# Editing a helical minibinder against a staphylococcal XkdX protein

One lysine stands out on the target, an XkdX family protein from Staphylococcus pettenkoferi. It follows a helical run of leucines, isoleucines and a methionine, offering both a hydrocarbon stem to pack against and a charge to pair with. Every structure and binding outcome here is computed, and none has been measured.

Target sequence: MARTVYLYDGTPYEIQFDWLTPREPYTEIEPDRGLRYPIYFDEAQQKCVGSEPQVDNPDIYKLTKALDSQNDKLQDIIDKINRVEQDNFNLKGYIGDLILGIAVMKSEREFKPKTADISTIKSLYESGIYQDFQIEQLLQAKEIRKKDFKEITGHEYEPPNNNPEGEDYE

Starting binder, 86 residues: SRRLQRRAAREFKRAVRALVARMFAIIAGTRQAIRETARSRLSPGEQSAIFAEIGEANEQAFQNQLDLVEAETLRFTRQLEEIDRQ

Co-folded model of the target and the binder:
């Protein structure tokens, strides 16, 4: 009597004669219904299983992408703090880079209010931890406004080229 | 003094590393919650609602930890300013 087996990709195969079996590996265990593609063989369960819903599910894809981004941000923080203990000439530069990096990471949260603690930023600038280039990056990241740039640095923002694409907002 | 700066930097790095380790643990816990929800027998609508809750909670926790790292970094800058005045 014919019997049904399952290739490791989930494909059903009917064995009509015991001497004519598939060349590929197969299981006699029927896969669960409604499995997500791609289907593969799970050695621990000894049966065909579907892909994780995150492969087919846009909610899972979006969440996983966000977690991967957060993981990259944490690695960047680690890399930056590893430079702080260096017996080096540029300790304030490394601290400024770290503070700026954190500020940018916080702003990447969607639709956040464009507010910053201007007094803290000004203090960092006056102490030399922030220099003009960091304040320019905060402006370009929309963490501060053009009027805030002038308040912090004491001078107007001058773009490095003739491109007027800089955003102007309150 | 340079000795005080090195000590302050070491303590700062230790504090930030502890916060980052907690943040990695939050991410790992969130990945596990996603897997558990995906393997549940809940309806697609119920799963989608739980995924939204997971995402919101994770984002809030991550932002809270970033605030703590920022606070530690600013505390370190104040220590450096104090040492420089010495």
């Amino acid at each position: 009597m014919a019997r049904t087996v399952y290739l490791y990709d989930g494909t059903p195969y009917e064995i009509q004669f015991d001497w004519l079996t598939p060349r590929e590996p197969y299981t006699e265990i029927e896969p669960d219904r409604g499995l997500r593609y791609p289907i593969y063989f799970d050695e621990a369960q000894q049966k065909c299983v579907g892909s994780e819903p995150q492969v087919d599910n846009p909610d899972i894809y979006k969440l996983t992408k966000a977690l991967d981004s957060q993981n990259d941000k944490l690695q960047d923080i680690i890399d930056k703090i590893n430079r702080v203990e260096q017996d080096n000439f540029n300790l304030k530069g490394y601290i400024g880079d770290l503070i700026l990096g954190i500020a940018v990471m916080k702003s990447e949260r969607e639709f956040k209010p464009k507010t910053a603690d201007i007094s803290t930023i000004k203090s960092l600038y006056e102490s030399g931890i922030y220099q003009d280039f960091q304040i320019e990056q905060l402006l370009q990241a929309k963490e501060i406004r053009k009027k805030d740039f002038k308040e912090i640095t004491g001078h107007e923002y001058e773009p490095p080229n003739n491109n007027p694409e800089g955003e102007d907002y309150e | 003094s340079r000795r005080l700066q090195r000590r302050a930097a070491r303590e700062f790095k230790r504090a930030v590393r502890a916060l980052v380790a907690r943040m990695f643990a939050i991410i790992a816990g969130t990945r596990q919650a996603i897997r558990e929800t995906a393997r549940s027998r809940l309806s697609p609508g119920e799963q989608s609602a739980i995924f939204a809750e997971i995402g919101e909670a994770n984002e809030q926790a991550f932002q809270n930890q970033l605030d703590l790292v920022e606070a530690e970094t600013l505390r370190f800058t104040r220590q450096l300013e104090e040492i420089d005045r010495q």

The binder lays two helices along the target. Its first helix covers a hydrophobic stripe from target Ile60 to Val84, while its second brings Asp67 and Glu70 to that lysine, target Lys106. Each mutant is compared with the working design, the best binder so far. Residues belong to the binder unless marked as the target's.

## Lys13Glu, Ala38Lys, Thr77Glu

What comes of reversing one charge and adding two more?

Prediction: Binding is expected to stay about the same, so the working design stands. On the first helix, Glu13 trades a salt bridge with target Glu85 for a backbone hydrogen bond, despite their like charges, and Lys38 reaches target Ile60. On the second, position 77 moves from target Ile129 to Ile95 as the binder shifts. The salt bridge appears dispensable here.

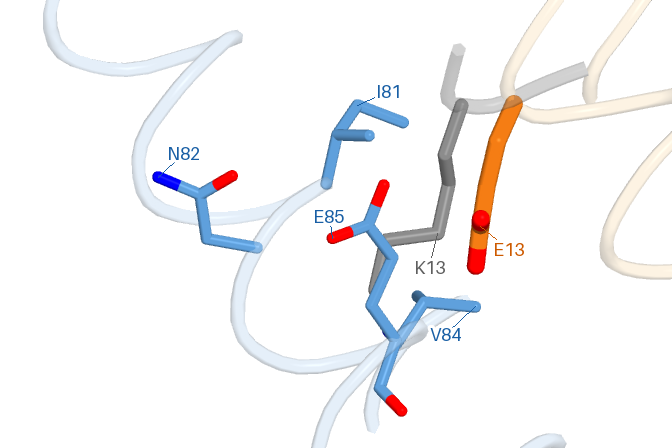
Lys13Glu, with the old side chain gray and the new one orange, beside target Ile81, Val84 and Glu85 in blue. Dashes in these pictures mark polar contacts in a single prediction; the description keeps to bonds found in a majority of the models.

## Arg2Tyr, Phe24Arg, Glu59Trp, Phe62Trp

How does the binder fare with two tryptophans on its second helix, plus tyrosine and arginine on its first?

Prediction: This is a large predicted loss, with no reliable bound structure. Phe62 had rested against target Gln70, Lys73 and Leu74, and Glu59 had paired with target Arg109. Tryptophan may crowd the first site and cannot supply the second's charge, though no edit is isolated.

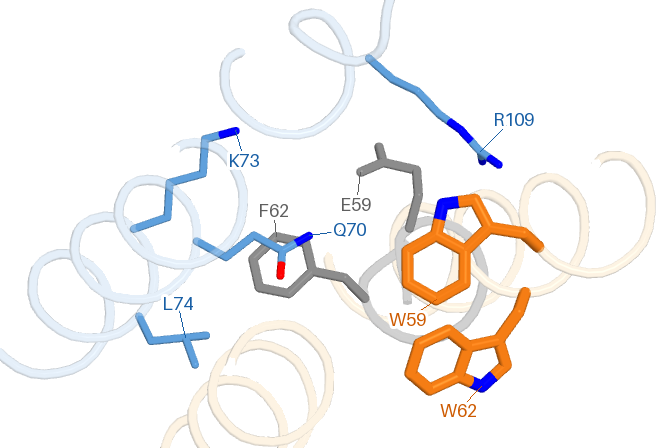
Phe62Trp and Glu59Trp with target Gln70, Lys73, Leu74 and Arg109.

## Lys13Arg, Ala21Asp, Thr77Leu

What if position 13 stays positive while 21 turns acidic and 77 hydrophobic?

Prediction: The mutant roughly ties in silico and is set aside. Arg13 preserves the salt bridge to target Glu85, and position 21 stays off the interface. Leu77 leaves target Ile129 for Lys92 and Ile95, but the shifted binder loses Arg17's hydrogen bond to target Asn82. Gains and losses may cancel.

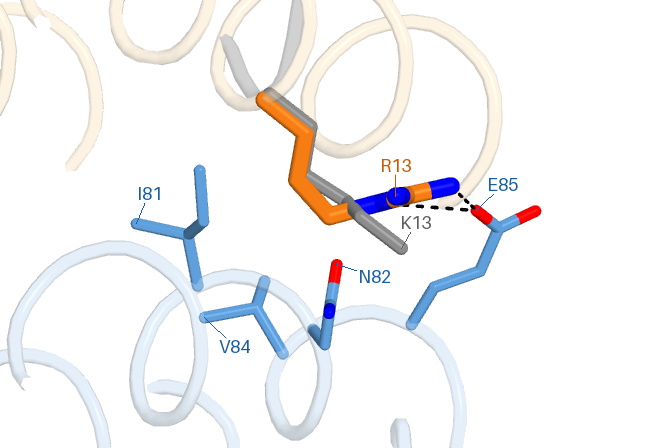
Lys13Arg with target Ile81, Asn82, Val84 and Glu85.

## Phe12Tyr, Met23Leu, Phe24Tyr, Asn58Leu

What do two ring hydroxyls and two new leucines do?

Prediction: The mutant is expected to be a far weaker binder, and cannot be placed with confidence. Phe12 had lain among target Ile81, Val84 and Leu98, where burying a hydroxyl could be costly. On the second helix, leucine cannot reproduce Asn58's hydrogen bond to target Gln70.

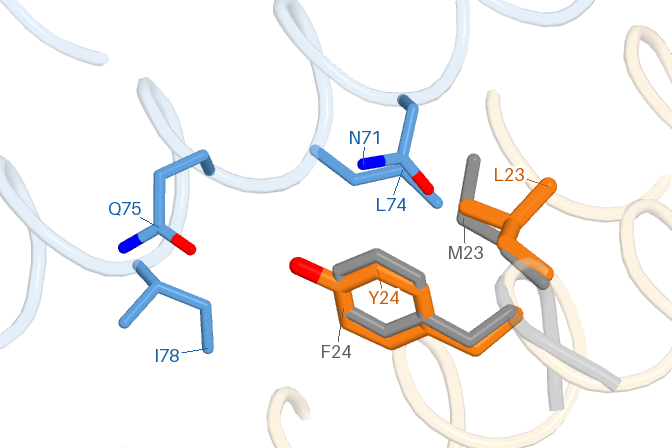
Phe24Tyr and Met23Leu with target Asn71, Leu74, Gln75 and Ile78.

## Phe12Tyr, Arg31Leu, Ala38Gly, Leu66Ile

How does tyrosine at 12 fare alongside leucine, glycine and isoleucine edits?

Prediction: The combination underperforms badly in silico. Tyr12 only grazes target Leu98, Leu31 gives up the salt bridge to target Asp68, and Gly38 loses a faint contact with target Ile60. Ile66 still meets target Met105 and Lys106, so the first helix may be the main source of the loss.

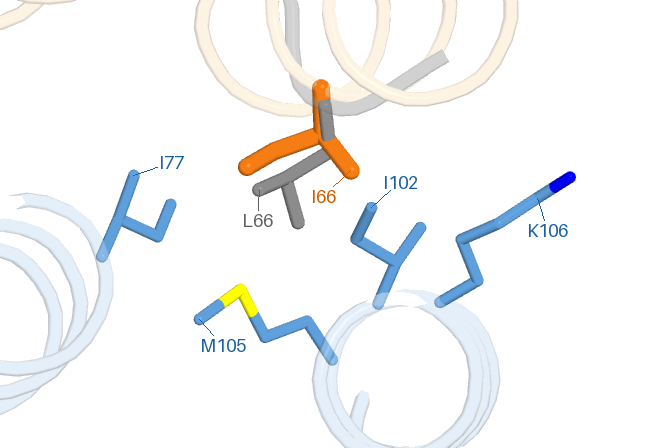
Leu66Ile with target Ile77, Ile102, Met105 and Lys106.

## Phe12Gln, Val20Lys, Leu66Met, Val69Ile

What happens when two first-helix positions turn polar and two second-helix positions change shape?

Prediction: The mutant is predicted to bind far worse. Gln12 retains little of the ring's packing, and Lys20 brings a charge to target Leu74 and Ile78. Met66 touches more of the target and Ile69 moves to target Ile77, apparently without compensating for polar groups on the hydrophobic stripe.

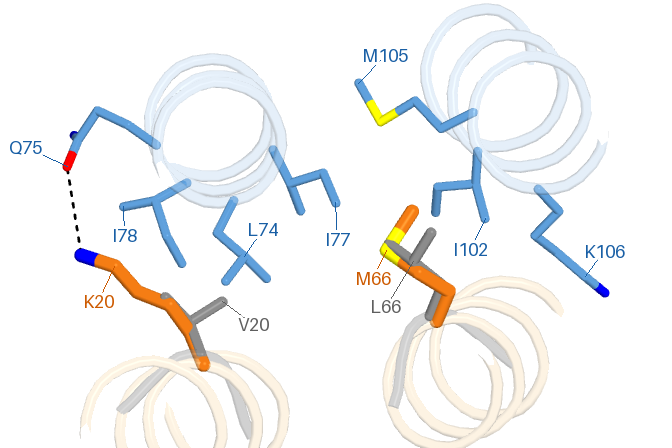
Leu66Met and Val20Lys with target Leu74, Ile77, Ile78, Ile102, Met105 and Lys106.

## Met23Trp, Arg31Asn, Asp67Met

What follows from adding a large ring and removing two charges?

Prediction: Modelled binding hardly changes, and the edits are dropped. Salt bridges to target Asp68 and Lys106 disappear as the binder shifts. Trp23 spreads from target Leu74 onto Lys73 and Ile77, Asn31 meets target Tyr37, and Met67 finds a patch around target Leu124. New packing may offset the lost charge pairs.

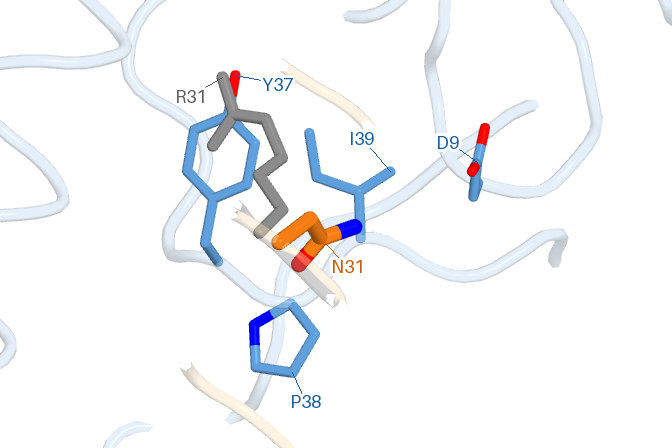
Arg31Asn with target Asp9, Tyr37, Pro38 and Ile39.

## Ala9Ser, Ile34Pro, Phe62Lys, Thr77Asp

How do serine and proline on the first helix combine with two charges on the second?

Prediction: A large predicted loss follows, leaving no dependable complex. Ile34 had covered target Ile60 and Leu63, and proline, lacking a backbone amide hydrogen, may disrupt the helix there. Lys62 also replaces the ring that lay against target Leu74 with a charge that target Lys73 could repel.

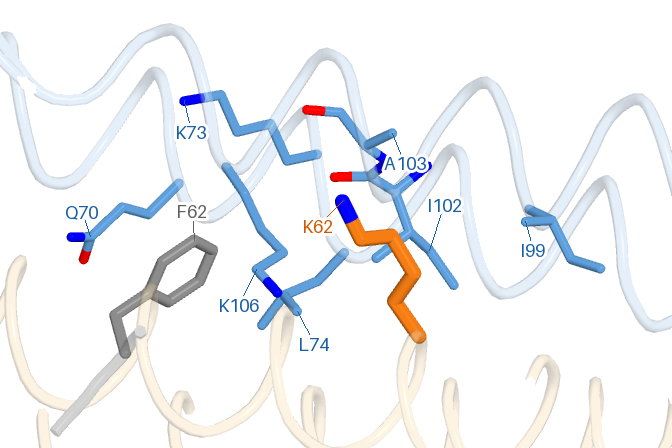
Phe62Lys with target Gln70, Lys73, Leu74 and Lys106.

## Phe24Arg, Phe51Leu, Asp67Ser

What is the effect of replacing two phenylalanines and an aspartate?

Prediction: Expected binding is about level, so nothing is carried forward. Phe24 had pressed against target Asn71 and Leu74, whereas Arg24 only brushes that area. Leu51, on the second helix, keeps the ring's contacts with target Asp59, Ile60 and Leu63. Ser67 holds target Lys106 by a hydrogen bond in place of a salt bridge.

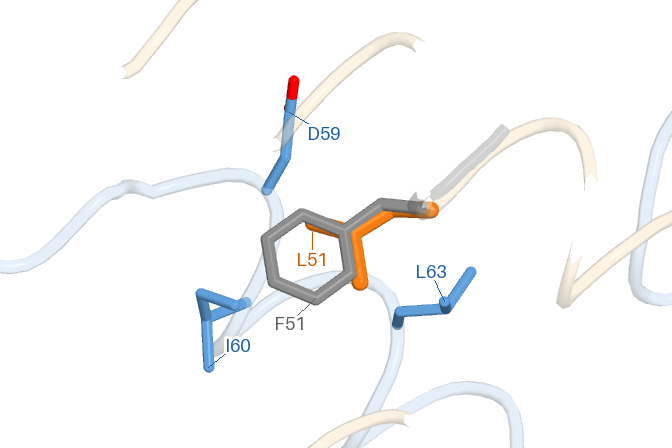
Phe51Leu with target Asp59, Ile60 and Leu63.

## Arg2Leu, Phe24Met, Gln63Leu, Val69Thr

Where do two leucines, a methionine and a threonine take the design?

Prediction: It is expected to be a much weaker binder, with an uncertain placement. Val69 had touched target Ile102, where threonine's hydroxyl may be unwelcome, and Gln63 had lain along target Arg109. These old contacts do not clearly explain so large a loss.

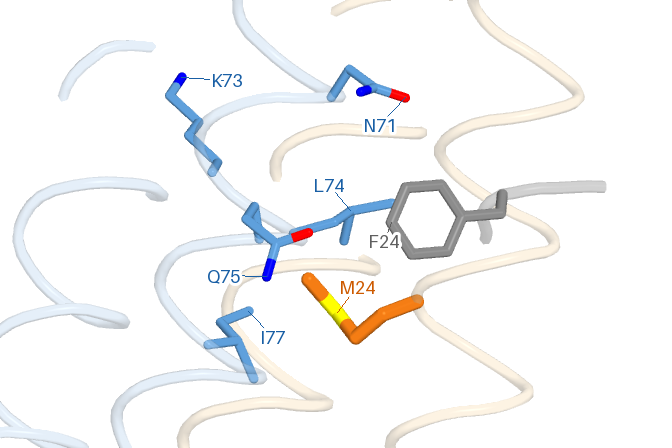
Phe24Met with target Asn71, Leu74 and Gln75.

## Phe12Trp, Gly29Ala, Glu81Asp

What does a larger ring at 12 do, together with two small edits?

Prediction: The result is a near tie in silico, and the working design stays. Like phenylalanine, Trp12 covers target Ile81, Val84 and Leu98, suggesting that this patch accepts extra nonpolar bulk. Ala29 makes no lasting contact, and Asp81 remains at the fringe.

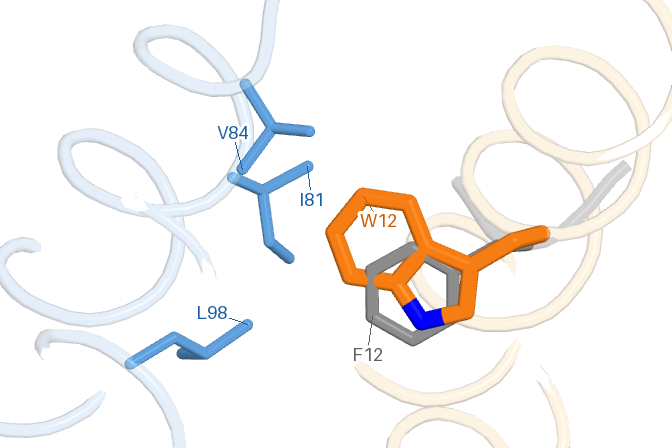
Phe12Trp with target Ile81, Val84 and Leu98.

## Arg10His, Ala38Phe, Phe51Leu

What if position 38 gains a ring, 51 loses one and 10 becomes histidine?

Prediction: No clear change in binding is predicted, and the edits are left behind. Phe38 reaches target Pro38 and Ile60, while Leu51 keeps target Ile60 and Leu63, and His10 stays clear. The accompanying shift pulls Leu74 off target Thr120 and Leu124, perhaps cancelling the added packing.

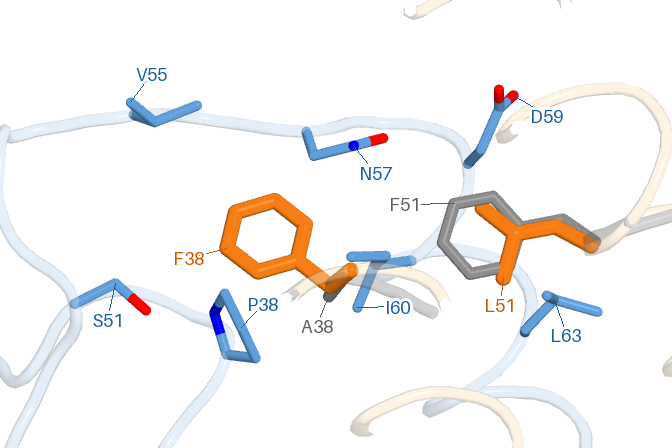
Phe51Leu and Ala38Phe with target Pro38, Asp59, Ile60 and Leu63.

## Arg31Ser, Val69Arg, Leu80Arg, Glu81Gln

How does the design respond to two new arginines, with positions 31 and 81 made neutral?

Prediction: It is predicted to bind much worse, and no trustworthy arrangement emerges. Val69 and Leu80 had faced target Ile102 and Leu91, respectively, and these hydrophobic partners probably suit arginine poorly. Ser31 cannot form the salt bridge to target Asp68, although that loss was tolerated in the Arg31Asn mutant.

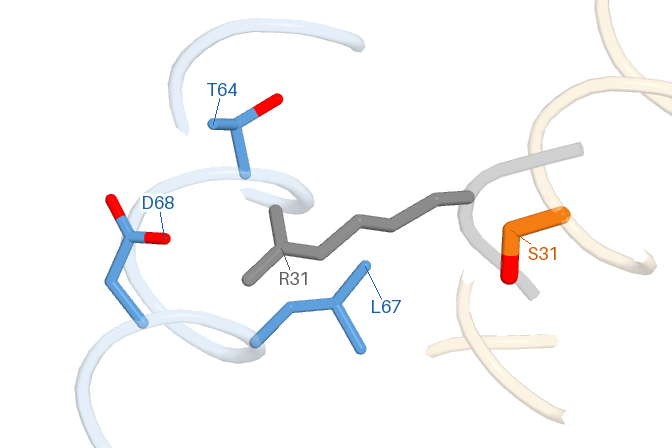
Arg31Ser with target Thr64, Leu67 and Asp68.

## Arg39His, Phe51Trp, Glu59Pro

What do tryptophan and proline on the second helix bring, along with histidine on the first?

Prediction: The mutant underperforms by a wide margin in silico and has no convincing bound position. Pro59 removes the charge that paired with target Arg109 and may kink the helix. Trp51 could also be too bulky beside target Ile60 and Leu63. Arg39 had no stable partner on the target.

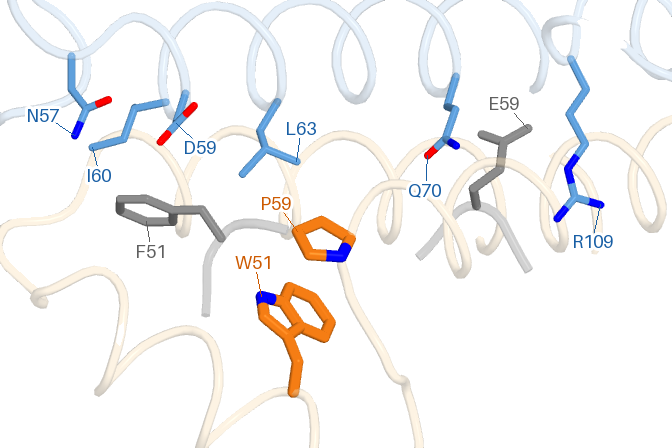
Phe51Trp and Glu59Pro with target Ile60, Leu63, Gln70 and Arg109.

## Phe24Arg, Thr37Ala, Ala57Thr

What happens when arginine at 24 accompanies an exchange of threonine and alanine between the helices?

Prediction: This mutant is predicted to bind better and becomes the working design. Arg24 keeps the packing against target Leu74 and adds a hydrogen bond to target Gln75, as suits a long stem with a polar tip. Positions 37 and 57 were out of contact, but now Ala37 meets target Ile129 and Thr57 grazes target Tyr130.

In the shifted complex, Gly29's backbone bonds to target Gln134 and Ile50 meets target Leu124, although Phe12 leaves target Leu98. The smaller Ala37 may let this part of the target approach. Arg24 also appeared in a tie and a large loss, so it cannot take the credit alone.

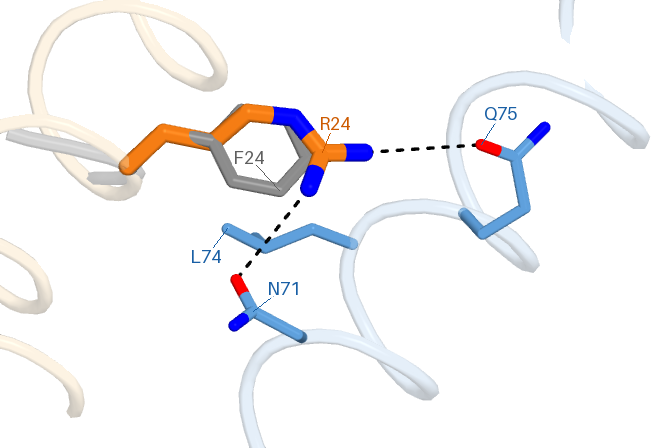
Phe24Arg with target Asn71, Leu74 and Gln75.

## Ile26Ser, Asn64Arg, Asp67Ser, Thr77Leu

How do two serines, an arginine and a leucine affect this working design?

Prediction: They bring a predicted gain, and all four are carried forward. Asn64 had scarcely reached target Glu143, whereas the longer, positive Arg64 forms a salt bridge with it. Leu77 turns a light touch on target Ile95 into packing with target Lys92, Ile95 and Ile99. Ser26 stays against target Gln137, and Ser67 swaps the salt bridge to target Lys106 for a hydrogen bond.

Asp67Ser and Thr77Leu each appeared in an earlier tie, making Arg64 a plausible contributor, though it is never tested alone.

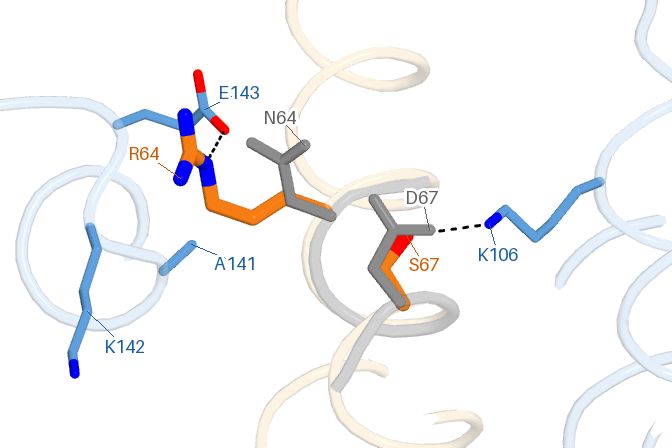
Asn64Arg and Asp67Ser with target Lys106, Lys142 and Glu143.

## Ile27Gln, Ala33Phe, Glu36Gln, Gln65Phe

What comes of placing two glutamines and two phenylalanines at the interface?

Prediction: The mutant is expected to be a weaker binder and is not kept. Gln27 hydrogen-bonds to target Gln70 but loses packing with target Asn71. Phe33 and Gln36 leave target Tyr130 and Ile129, and Phe65 turns from target Ala141 to Leu74 and Ile77. Gly29's bond to target Gln134 also goes, suggesting that added bulk pries this region away.

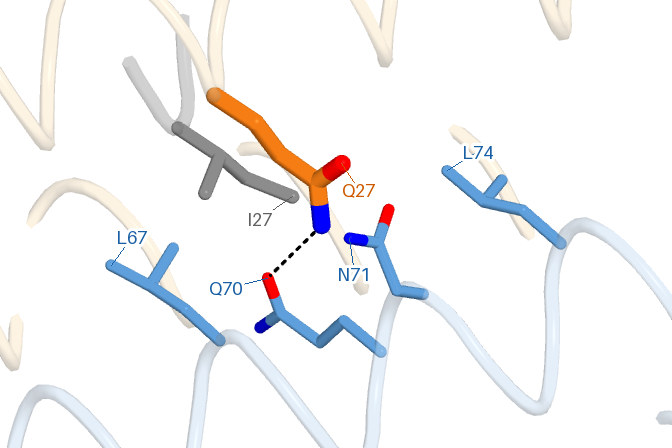
Ile27Gln with target Leu67, Gln70, Asn71 and Leu74.

## Lys13Leu, Arg24Thr, Ala25Gly

What if the first helix sheds two positive charges and takes a glycine?

Prediction: The predicted loss is large, with no reliable complex to inspect. Leu13 cannot pair with target Glu85, though that bridge seemed dispensable earlier. Thr24 is probably too short to copy arginine's bond to target Gln75, and glycine may loosen the helix where Ala25 skimmed target Phe133 and Gln137.

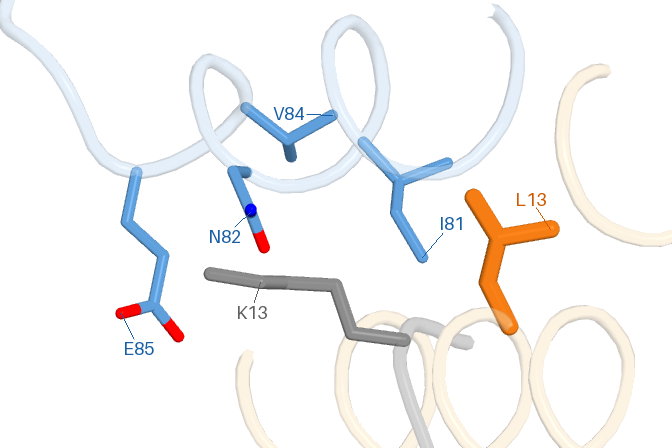
Lys13Leu with target Ile81, Asn82, Val84 and Glu85.

## The resulting design and what the target wants

The best design overall carries Phe24Arg, Ile26Ser, Thr37Ala, Ala57Thr, Asn64Arg, Asp67Ser and Thr77Leu. It is predicted to bind far better than the starting binder, and its interface is modelled with confidence.

Final sequence: SRRLQRRAAREFKRAVRALVARMRASIAGTRQAIREAARSRLSPGEQSAIFAEIGETNEQAFQRQLSLVEAETLRFLRQLEEIDRQ

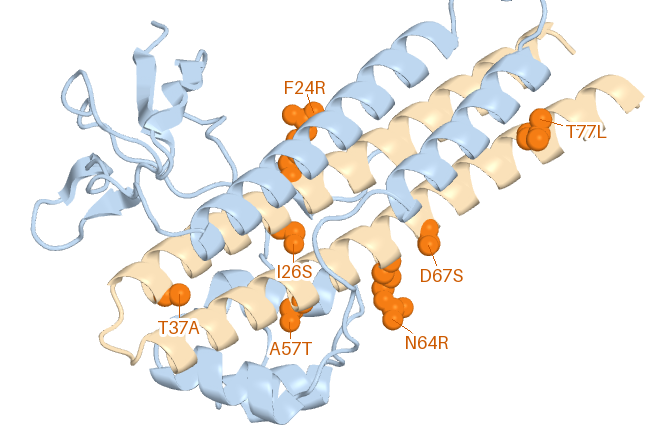
The whole final complex, with the target pale blue, the binder pale orange and side chains that differ from the start as orange spheres.

The predictions favor a hydrophobic core along the target's helices: Phe12 and Val16 on target Ile81, Val20, Met23 and Phe62 around target Leu74, and Ile34 and Phe51 on target Ile60 and Leu63. Leu66, Val69, Phe76, Leu77 and Leu80 continue it along the second helix. Tryptophan appears tolerated at 12 and 23, as does leucine at 51.

Around that core, they favor long polar side chains that reach a partner: Arg24 to target Gln75, Arg64 to target Glu143 and Glu70 to target Lys106. Small residues at 33 and 37 seem to suit target Tyr130 and Ile129.

The predictions disfavor mutants with proline inside a helix, polar groups at 12, 20, 69 or 80, or a replacement for Phe62. Because the edits always come in groups, each of these preferences remains an inference.